Mutations in a minibinder against a Planctomycetota zinc-finger protein

The target was a transcription factor zinc-finger domain-containing protein from a Planctomycetota bacterium.

Target sequence: MAKPFLIYVKQCPVCGDGLCRVRVCHDLQRGRLTGCILCDECETVWTDPTLKQKFLRGKVEGTPCCPDCGQSLWEPNSHWADIPEVCLLGWYDSVQIVRKENRDQIV

Starting binder sequence: QSENEFMKAGPSILLNMLKEKGIKDIASMLEHKDDFNELMNAMLDFKEELEKKKGSGLSLKEIFKEMLKDEELRKMLENFLSRVKEAAQ

Structure prediction before any mutation:
């Protein structure tokens, strides 16, 4: 049984309680994986790990949406990134990686 | 956060080993995410056991040096690299 990893940028600057984590979307129209940063508590969305560009239309009808493909960040098209996906997105140097079970030791 | 520092170094080493074996594309690793995660968890478990025996003051270099001496980890690493290489062909 593989123990999952928690991959995150930092504590959410909007809500203070969540972590800004890497979210992956499968863009079916372009046939590629794309990504964004999503707070796992308040669901604020950013376009990249700098957290400088908040996606202002990050929710449609209360659902967080991908800035690139417009699809829901829930559902089968999207998932929290694994390490190879973070590397493919080019964001490996921008994240911290710990075992998910150790989340309570963050901050 | 020594766990984070270790996790940042490990994948880089594995990627370099794959490149030395002629595997150029990280996308090949996406087909083996579970194997990759299993290997990283085994490496992290080894680090934790080593720190119980020798103390938590070991550098990353010292930890990786000890990992390369461990037969079980070497077998897991070789199996992972073999699977990724075979899939890339």
């Amino acid at each position: 049984m593989a123990k999952p990893f928690l991959i995150y940028v930092k504590q959410c600057p909007v809500c203070g309680d969540g972590l800004c984590r890497v979210r992956v979307c499968h863009d079916l129209q372009r046939g590629r994986l794309t990504g964004c940063i999503l707070c796992d508590e308040c669901e604020t969305v950013w376009t990249d790990p700098t957290l400088k560009q908040k996606f202002l239309r990050g929710k449609v009808e209360g659902t967080p949406c991908c800035p690139d493909c417009g699809q829901s960040l829930w559902e089968p098209n999207s998932h929290w990134a694994d390490i190879p996906e973070v590397c493919l997105l080019g964001w490996y140097d921008s994240v911290q990686i710990v075992r998910k079970e150790n989340r309570d030791q963050i901050v | 956060q020594s766990e984070n520092e270790f996790m940042k170094a490990g994948p880089s080493i594995l990627l370099n080993m794959l490149k030395e074996k002629g595997i150029k594309d990280i996308a090949s690793m996406l087909e083996h995410k579970d194997d990759f995660n299993e290997l990283m968890n085994a490496m992290l478990d080894f680090k934790e056991e080593l720190e119980k025996k020798k103390g938590s003051g070991l550098s990353l270099k010292e930890i990786f040096k000890e990992m390369l001496k461990d037969e079980e980890l070497r077998k897991m690493l070789e199996n992972f690299l073999s699977r990724v290489k075979e899939a890339a062909q």

All structures and outcomes here were computed by a model, and none was measured in an experiment.

1. Two binder mutations, M to R at position 7 and L to M at position 44, ranked lower than the starting design. M7, in helix 1, had rested against target F5 and I97, and L44, in helix 3, against target F5 and R99. The variant could not be placed reliably on the target. A charge beside hydrophobic residues may have been costly, but neither mutation was tested alone.

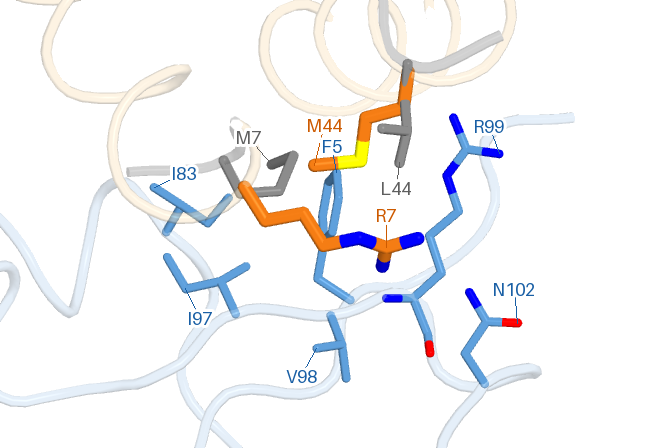
M to R at position 7 and L to M at position 44 near target F5, I97 and R99, with old side chains gray, new ones orange and target residues blue. The close-ups each come from a single predicted structure, whose polar contacts are dashed; only those that persist from model to model count as bonds in the text.

2. With P to K at position 11, the design ranked lower. The proline, in helix 1, had lain against target Y92, and the lysine variant had no dependable predicted arrangement. A long, charged side chain probably suited this aromatic surface poorly.

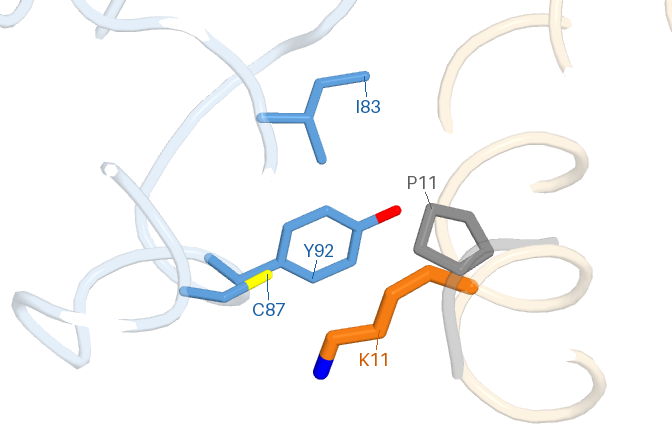
P to K at position 11, with target I83, C87 and Y92.

3. A to M at position 9 left the ranking about the same. Both side chains only grazed target Y92, so the extra hydrophobic bulk on helix 1 apparently found little to cover.

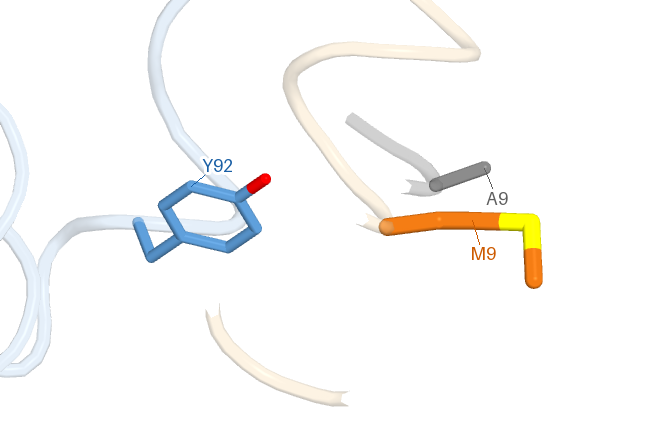
A to M at position 9, with target Y92.

4. The variant with N to Q at position 41 ranked lower. This helix 3 asparagine had contacted target K3 and F5 and hydrogen-bonded to the K3 backbone and to R99. With glutamine, the complex became uncertain. The amide was the same but reached one carbon farther, which suggested that length mattered here.

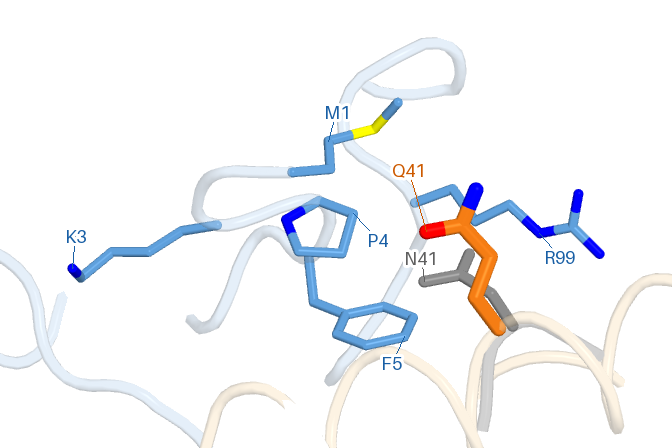
N to Q at position 41, with target K3, F5 and R99.

5. N to D at position 37 made little difference to the ranking. The similarly sized aspartate kept the contact between helix 3 and target F5, and binder K8 gained a hydrogen bond to the target Y92 backbone. The starting design remained the best design so far.

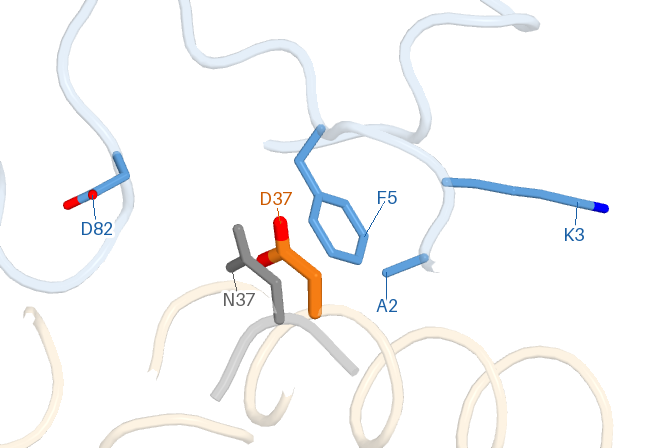
N to D at position 37, with target K3, F5 and D82.

6. E to A at position 31 ranked higher and was carried forward. Neither residue, in helix 2, made lasting contact with the target. Elsewhere, binder K8 gained a hydrogen bond to the target Y92 backbone, and binder N41 lost one to target R99. These shifts did not explain the gain, though alanine may have steadied the helix.

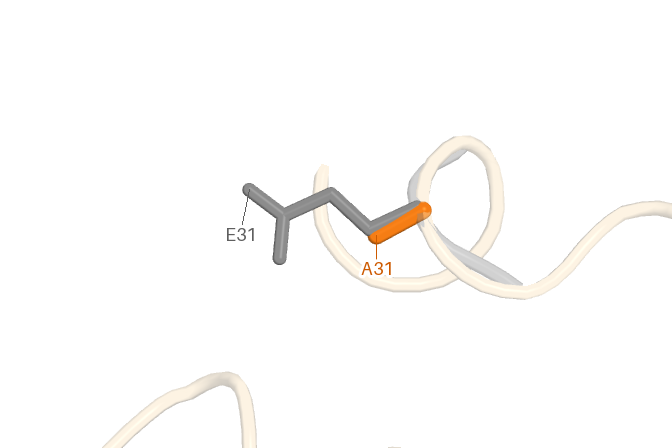
E to A at position 31, with no target residue near enough to be drawn.

7. S to K at position 12 ranked lower than the best design so far. The serine, in helix 1, had stayed clear of the target, whereas lysine lay against target Y92 and formed a salt bridge with D93. Binder K8 lost its hydrogen bond to the Y92 backbone, so the new contacts may have come at a neighbor's expense.

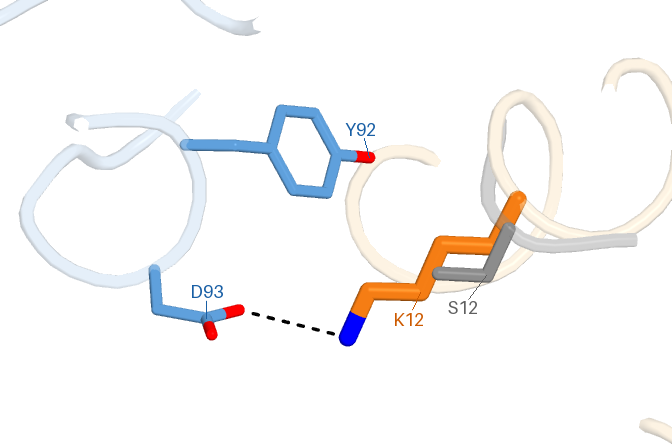
S to K at position 12, with target Y92 and D93.

8. The variant carrying P to I at position 11 ranked far higher and became the best design so far. Isoleucine touched target I83 and Y92, as proline had. Binder L15 now reached Y92, and binder N41 regained its hydrogen bond to target R99. Binder E3 lost a salt bridge with R99, and the backbones of binder M7 and K8 lost hydrogen bonds to Y92. Isoleucine probably made helix 1 more regular while offering a hydrophobic surface that lysine had not.

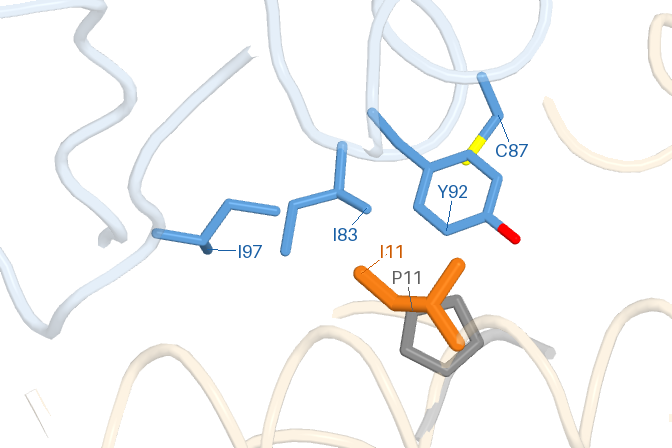
P to I at position 11, with target I83, C87, Y92 and I97.

9. Together, N to Y at position 37 and E to D at position 48 ranked far lower. Binder N37 had touched only target F5, while tyrosine also reached P4, D82 and I83, hydrogen-bonding to D82 and the I83 backbone. Binder D48 formed a salt bridge with target R99, which E48 had only brushed, and binder E3 formed another. However, binder N41 lost hydrogen bonds to target K3 and R99, and binder D45 lost its R99 salt bridge. The new contacts seemed to displace more useful ones, though neither mutation could be singled out.

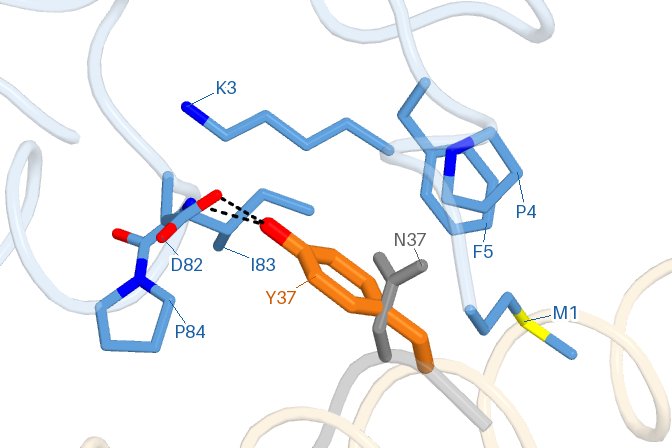
N to Y at position 37, with target P4, F5, D82 and I83.

10. E to K at position 3 with F to Y at position 36 ranked far lower, and the model found no trustworthy placement. Binder E3 had touched target V98 and hydrogen-bonded to N102 and the R99 backbone. Binder F36, in helix 3, had covered target I83 and P84. A positive charge near R99 and a hydroxyl on a hydrophobic patch were both plausible costs.

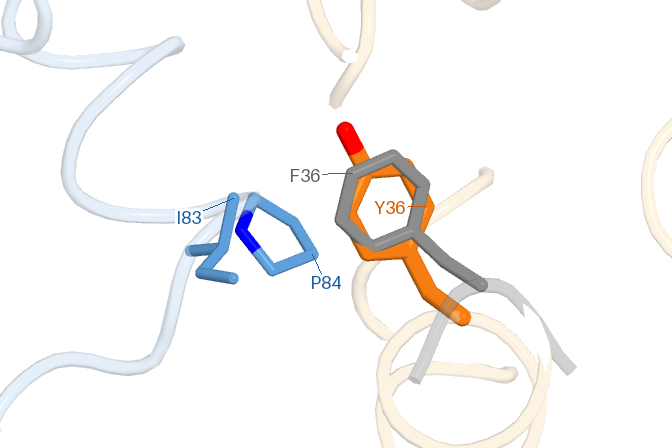
F to Y at position 36, with target I83 and P84.

11. On its own, F to Y at position 36 ranked lower. Tyrosine kept the contact with target I83 but not P84. Binder I11 and L15 lost touch with target Y92, and binder N41 lost a hydrogen bond to target R99. The hydroxyl may have shifted the whole interface. The milder drop than in variant 10 suggested that lysine at position 3 had added to that loss.

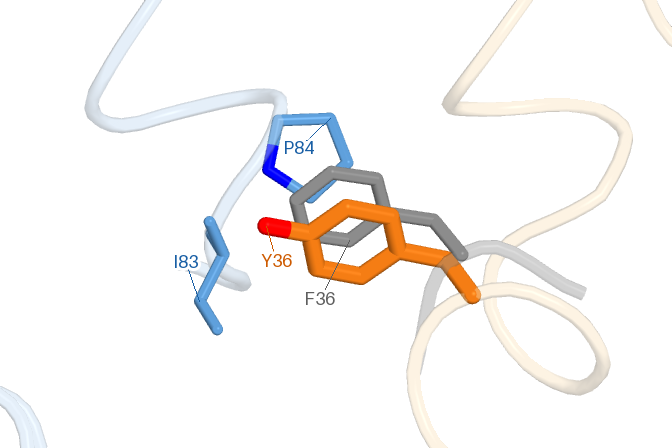
F to Y at position 36, with target I83 and P84.

12. The ranking was lower with K to L at position 8. The lysine, in helix 1, had touched target D93 and hydrogen-bonded to the backbones of D93 and V95. Leucine leaned on target Y92 instead, and binder S12 gained a hydrogen bond to that tyrosine. These contacts apparently did not make up for a side chain unable to donate hydrogen bonds.

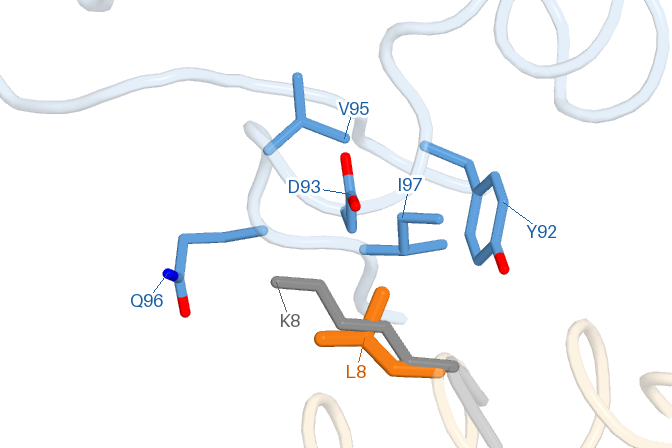
K to L at position 8, with target Y92, D93 and V95.

13. N to T at position 4 ranked lower. Threonine kept the asparagine's contact with target Q96 and its hydrogen bonds to Q96 and the I97 backbone. Binder K8 gained contact with target Y92 and binder K33 a salt bridge with target E85, while binder L15 lost Y92. The local contacts did not explain the drop, although a branched threonine may have sat less well in helix 1.

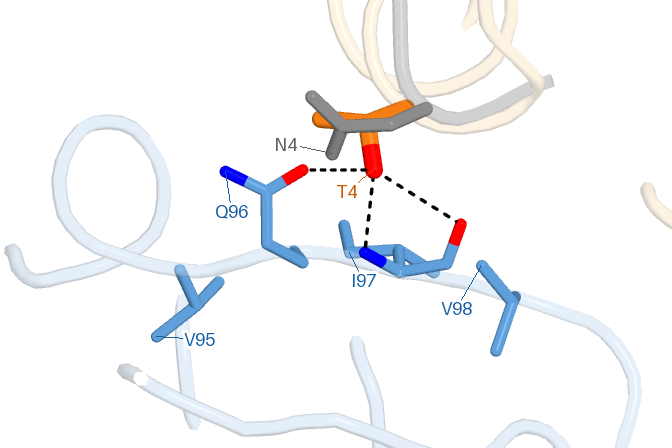
N to T at position 4, with target Q96 and I97.

14. Combining M to K at position 7 with K to R at position 8 ranked far lower. Binder M7 had contacted target F5 and I97, and binder K8 had bonded to the backbones of target D93 and V95. The new complex was too uncertain to interpret. As in variant 1, a charge at position 7 was a likely cause, but it was not isolated.

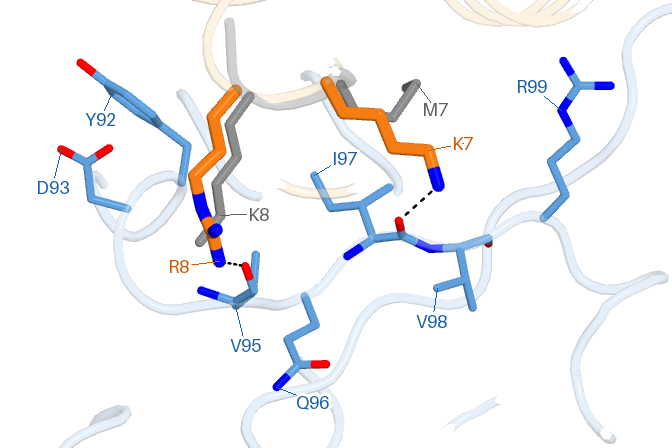
M to K at position 7 and K to R at position 8, with target Y92, D93, V95 and I97.

15. A variant with E to A at position 3 and N to Y at position 37 ranked lower. Alanine gave up the glutamate's contacts with target V98, R99 and N102. Tyrosine kept target F5 and added contact with I83, including a hydrogen bond to its backbone. Binder M7 lost contact with target I97, and binder N41 no longer lay against target K3. Either mutation could have been responsible.

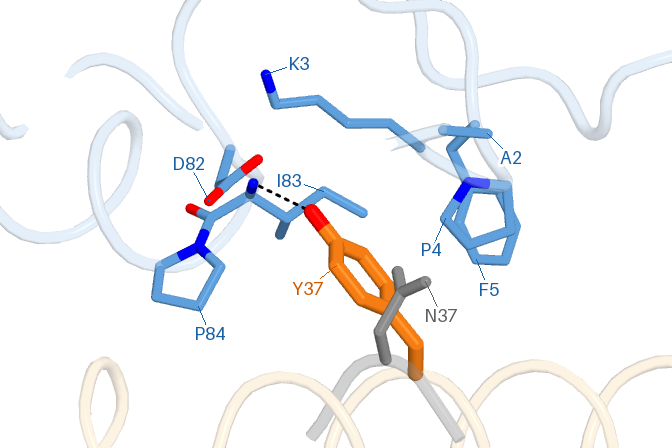
N to Y at position 37, with target F5, D82 and I83.

16. N to T at position 37, paired with L to F at position 44, ranked lower. Threonine still touched target F5, but phenylalanine kept only R99 of the leucine's two partners, losing F5. In helix 1, binder M7 reached R99, K8 moved from target D93 to Y92, and L15 lost Y92. The larger ring may have fitted poorly, although the two effects were not separated.

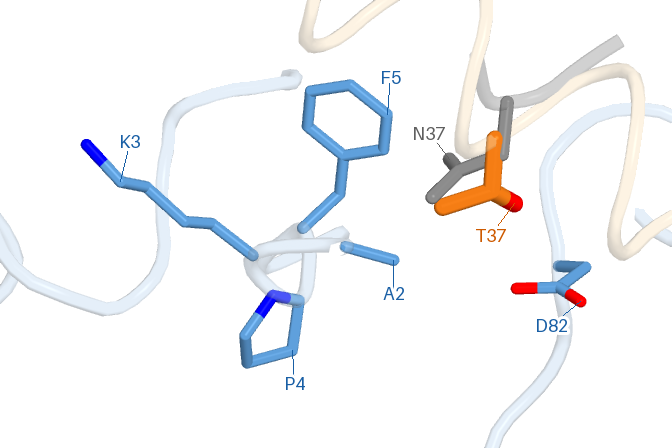
N to T at position 37, with target K3, F5 and D82.

17. With N to W at position 41, the design ranked lower. Tryptophan kept the contacts with target K3 and F5 and the K3 backbone hydrogen bond, but it lay against R99 without hydrogen-bonding to it. Binder E3 gained a salt bridge with R99, binder K8 moved from target D93 to Y92, and binder L15 lost Y92. Together with the glutamine result, this suggested that the site preferred a short polar side chain.

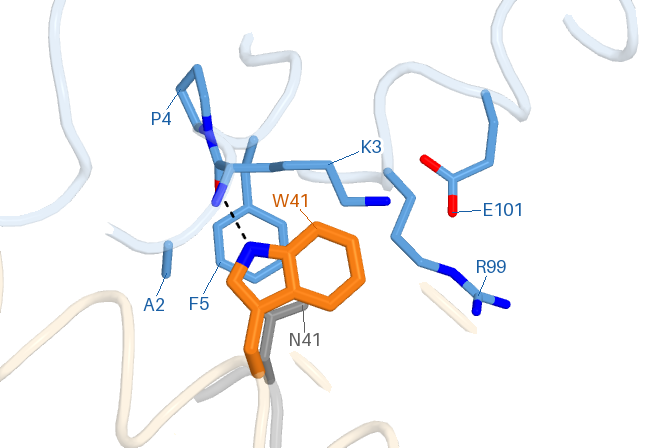
N to W at position 41, with target K3, F5 and R99.

18. The combination of N to S at position 4 and E to K at position 48 ranked higher and was kept. Serine, like threonine, preserved the hydrogen bonds to target Q96 and the I97 backbone, but without a branch. Binder K48 put a positive charge close to target R99, which E48 had only skimmed, and binder K8 lost its hydrogen bond to the target D93 backbone. The contacts did not account for the gain, and neither mutation could be credited alone.

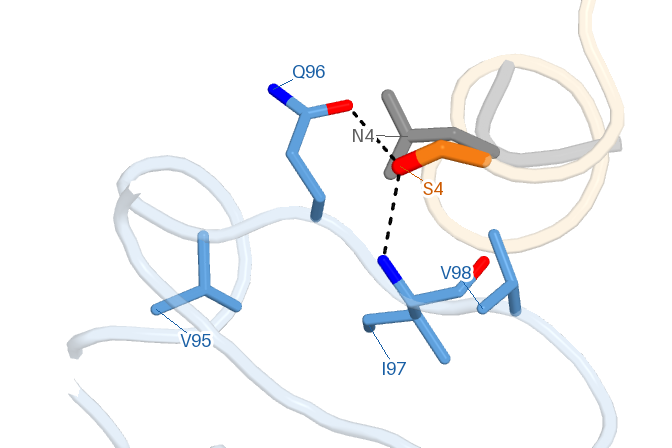
N to S at position 4, with target Q96 and I97.

Variant 18 was the best design overall. It ranked far higher than the start and had a confidently predicted interface. It carried N to S at position 4, P to I at position 11, E to A at position 31 and E to K at position 48.

Final binder sequence: QSESEFMKAGISILLNMLKEKGIKDIASMLAHKDDFNELMNAMLDFKKELEKKKGSGLSLKEIFKEMLKDEELRKMLENFLSRVKEAAQ

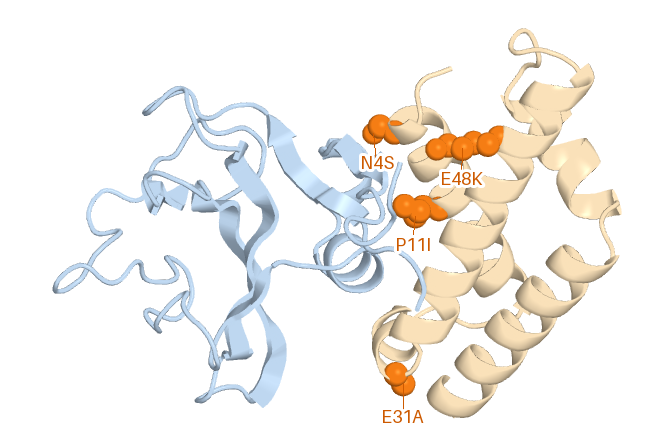
The final complex, with the target pale blue, the binder pale orange and side chains that differ from the start as orange spheres.

The predictions favored hydrophobic binder residues over the target's nonpolar surface: M7 against F5 and I97, F36 against I83 and P84, and I11 against I83 and Y92, the last giving the largest gain. Binder L15 also covered target Y92, and several lower-ranked variants lost that contact. Binder I26, L30 and M40, never varied, covered target C87, L88, P84 and F5.

The favored polar contacts came from binder E3, a small unbranched hydrogen-bonding residue at position 4, and K8, all along target D93 to R99. Binder N41 linked target K3 and R99, while binder K33 formed salt bridges with target D82 and E85, and binder D45 with target R99.

The predictions disfavored lysine at binder positions 11 and 12, threonine at 4, leucine at 8, tyrosine at 36 and larger residues at 41. Positive charges at 3 and 7 and tyrosine at 37 also looked unfavorable, but were tried only alongside other mutations. Added salt bridges or hydrogen bonds were not enough to raise a ranking, and often came with the loss of existing contacts.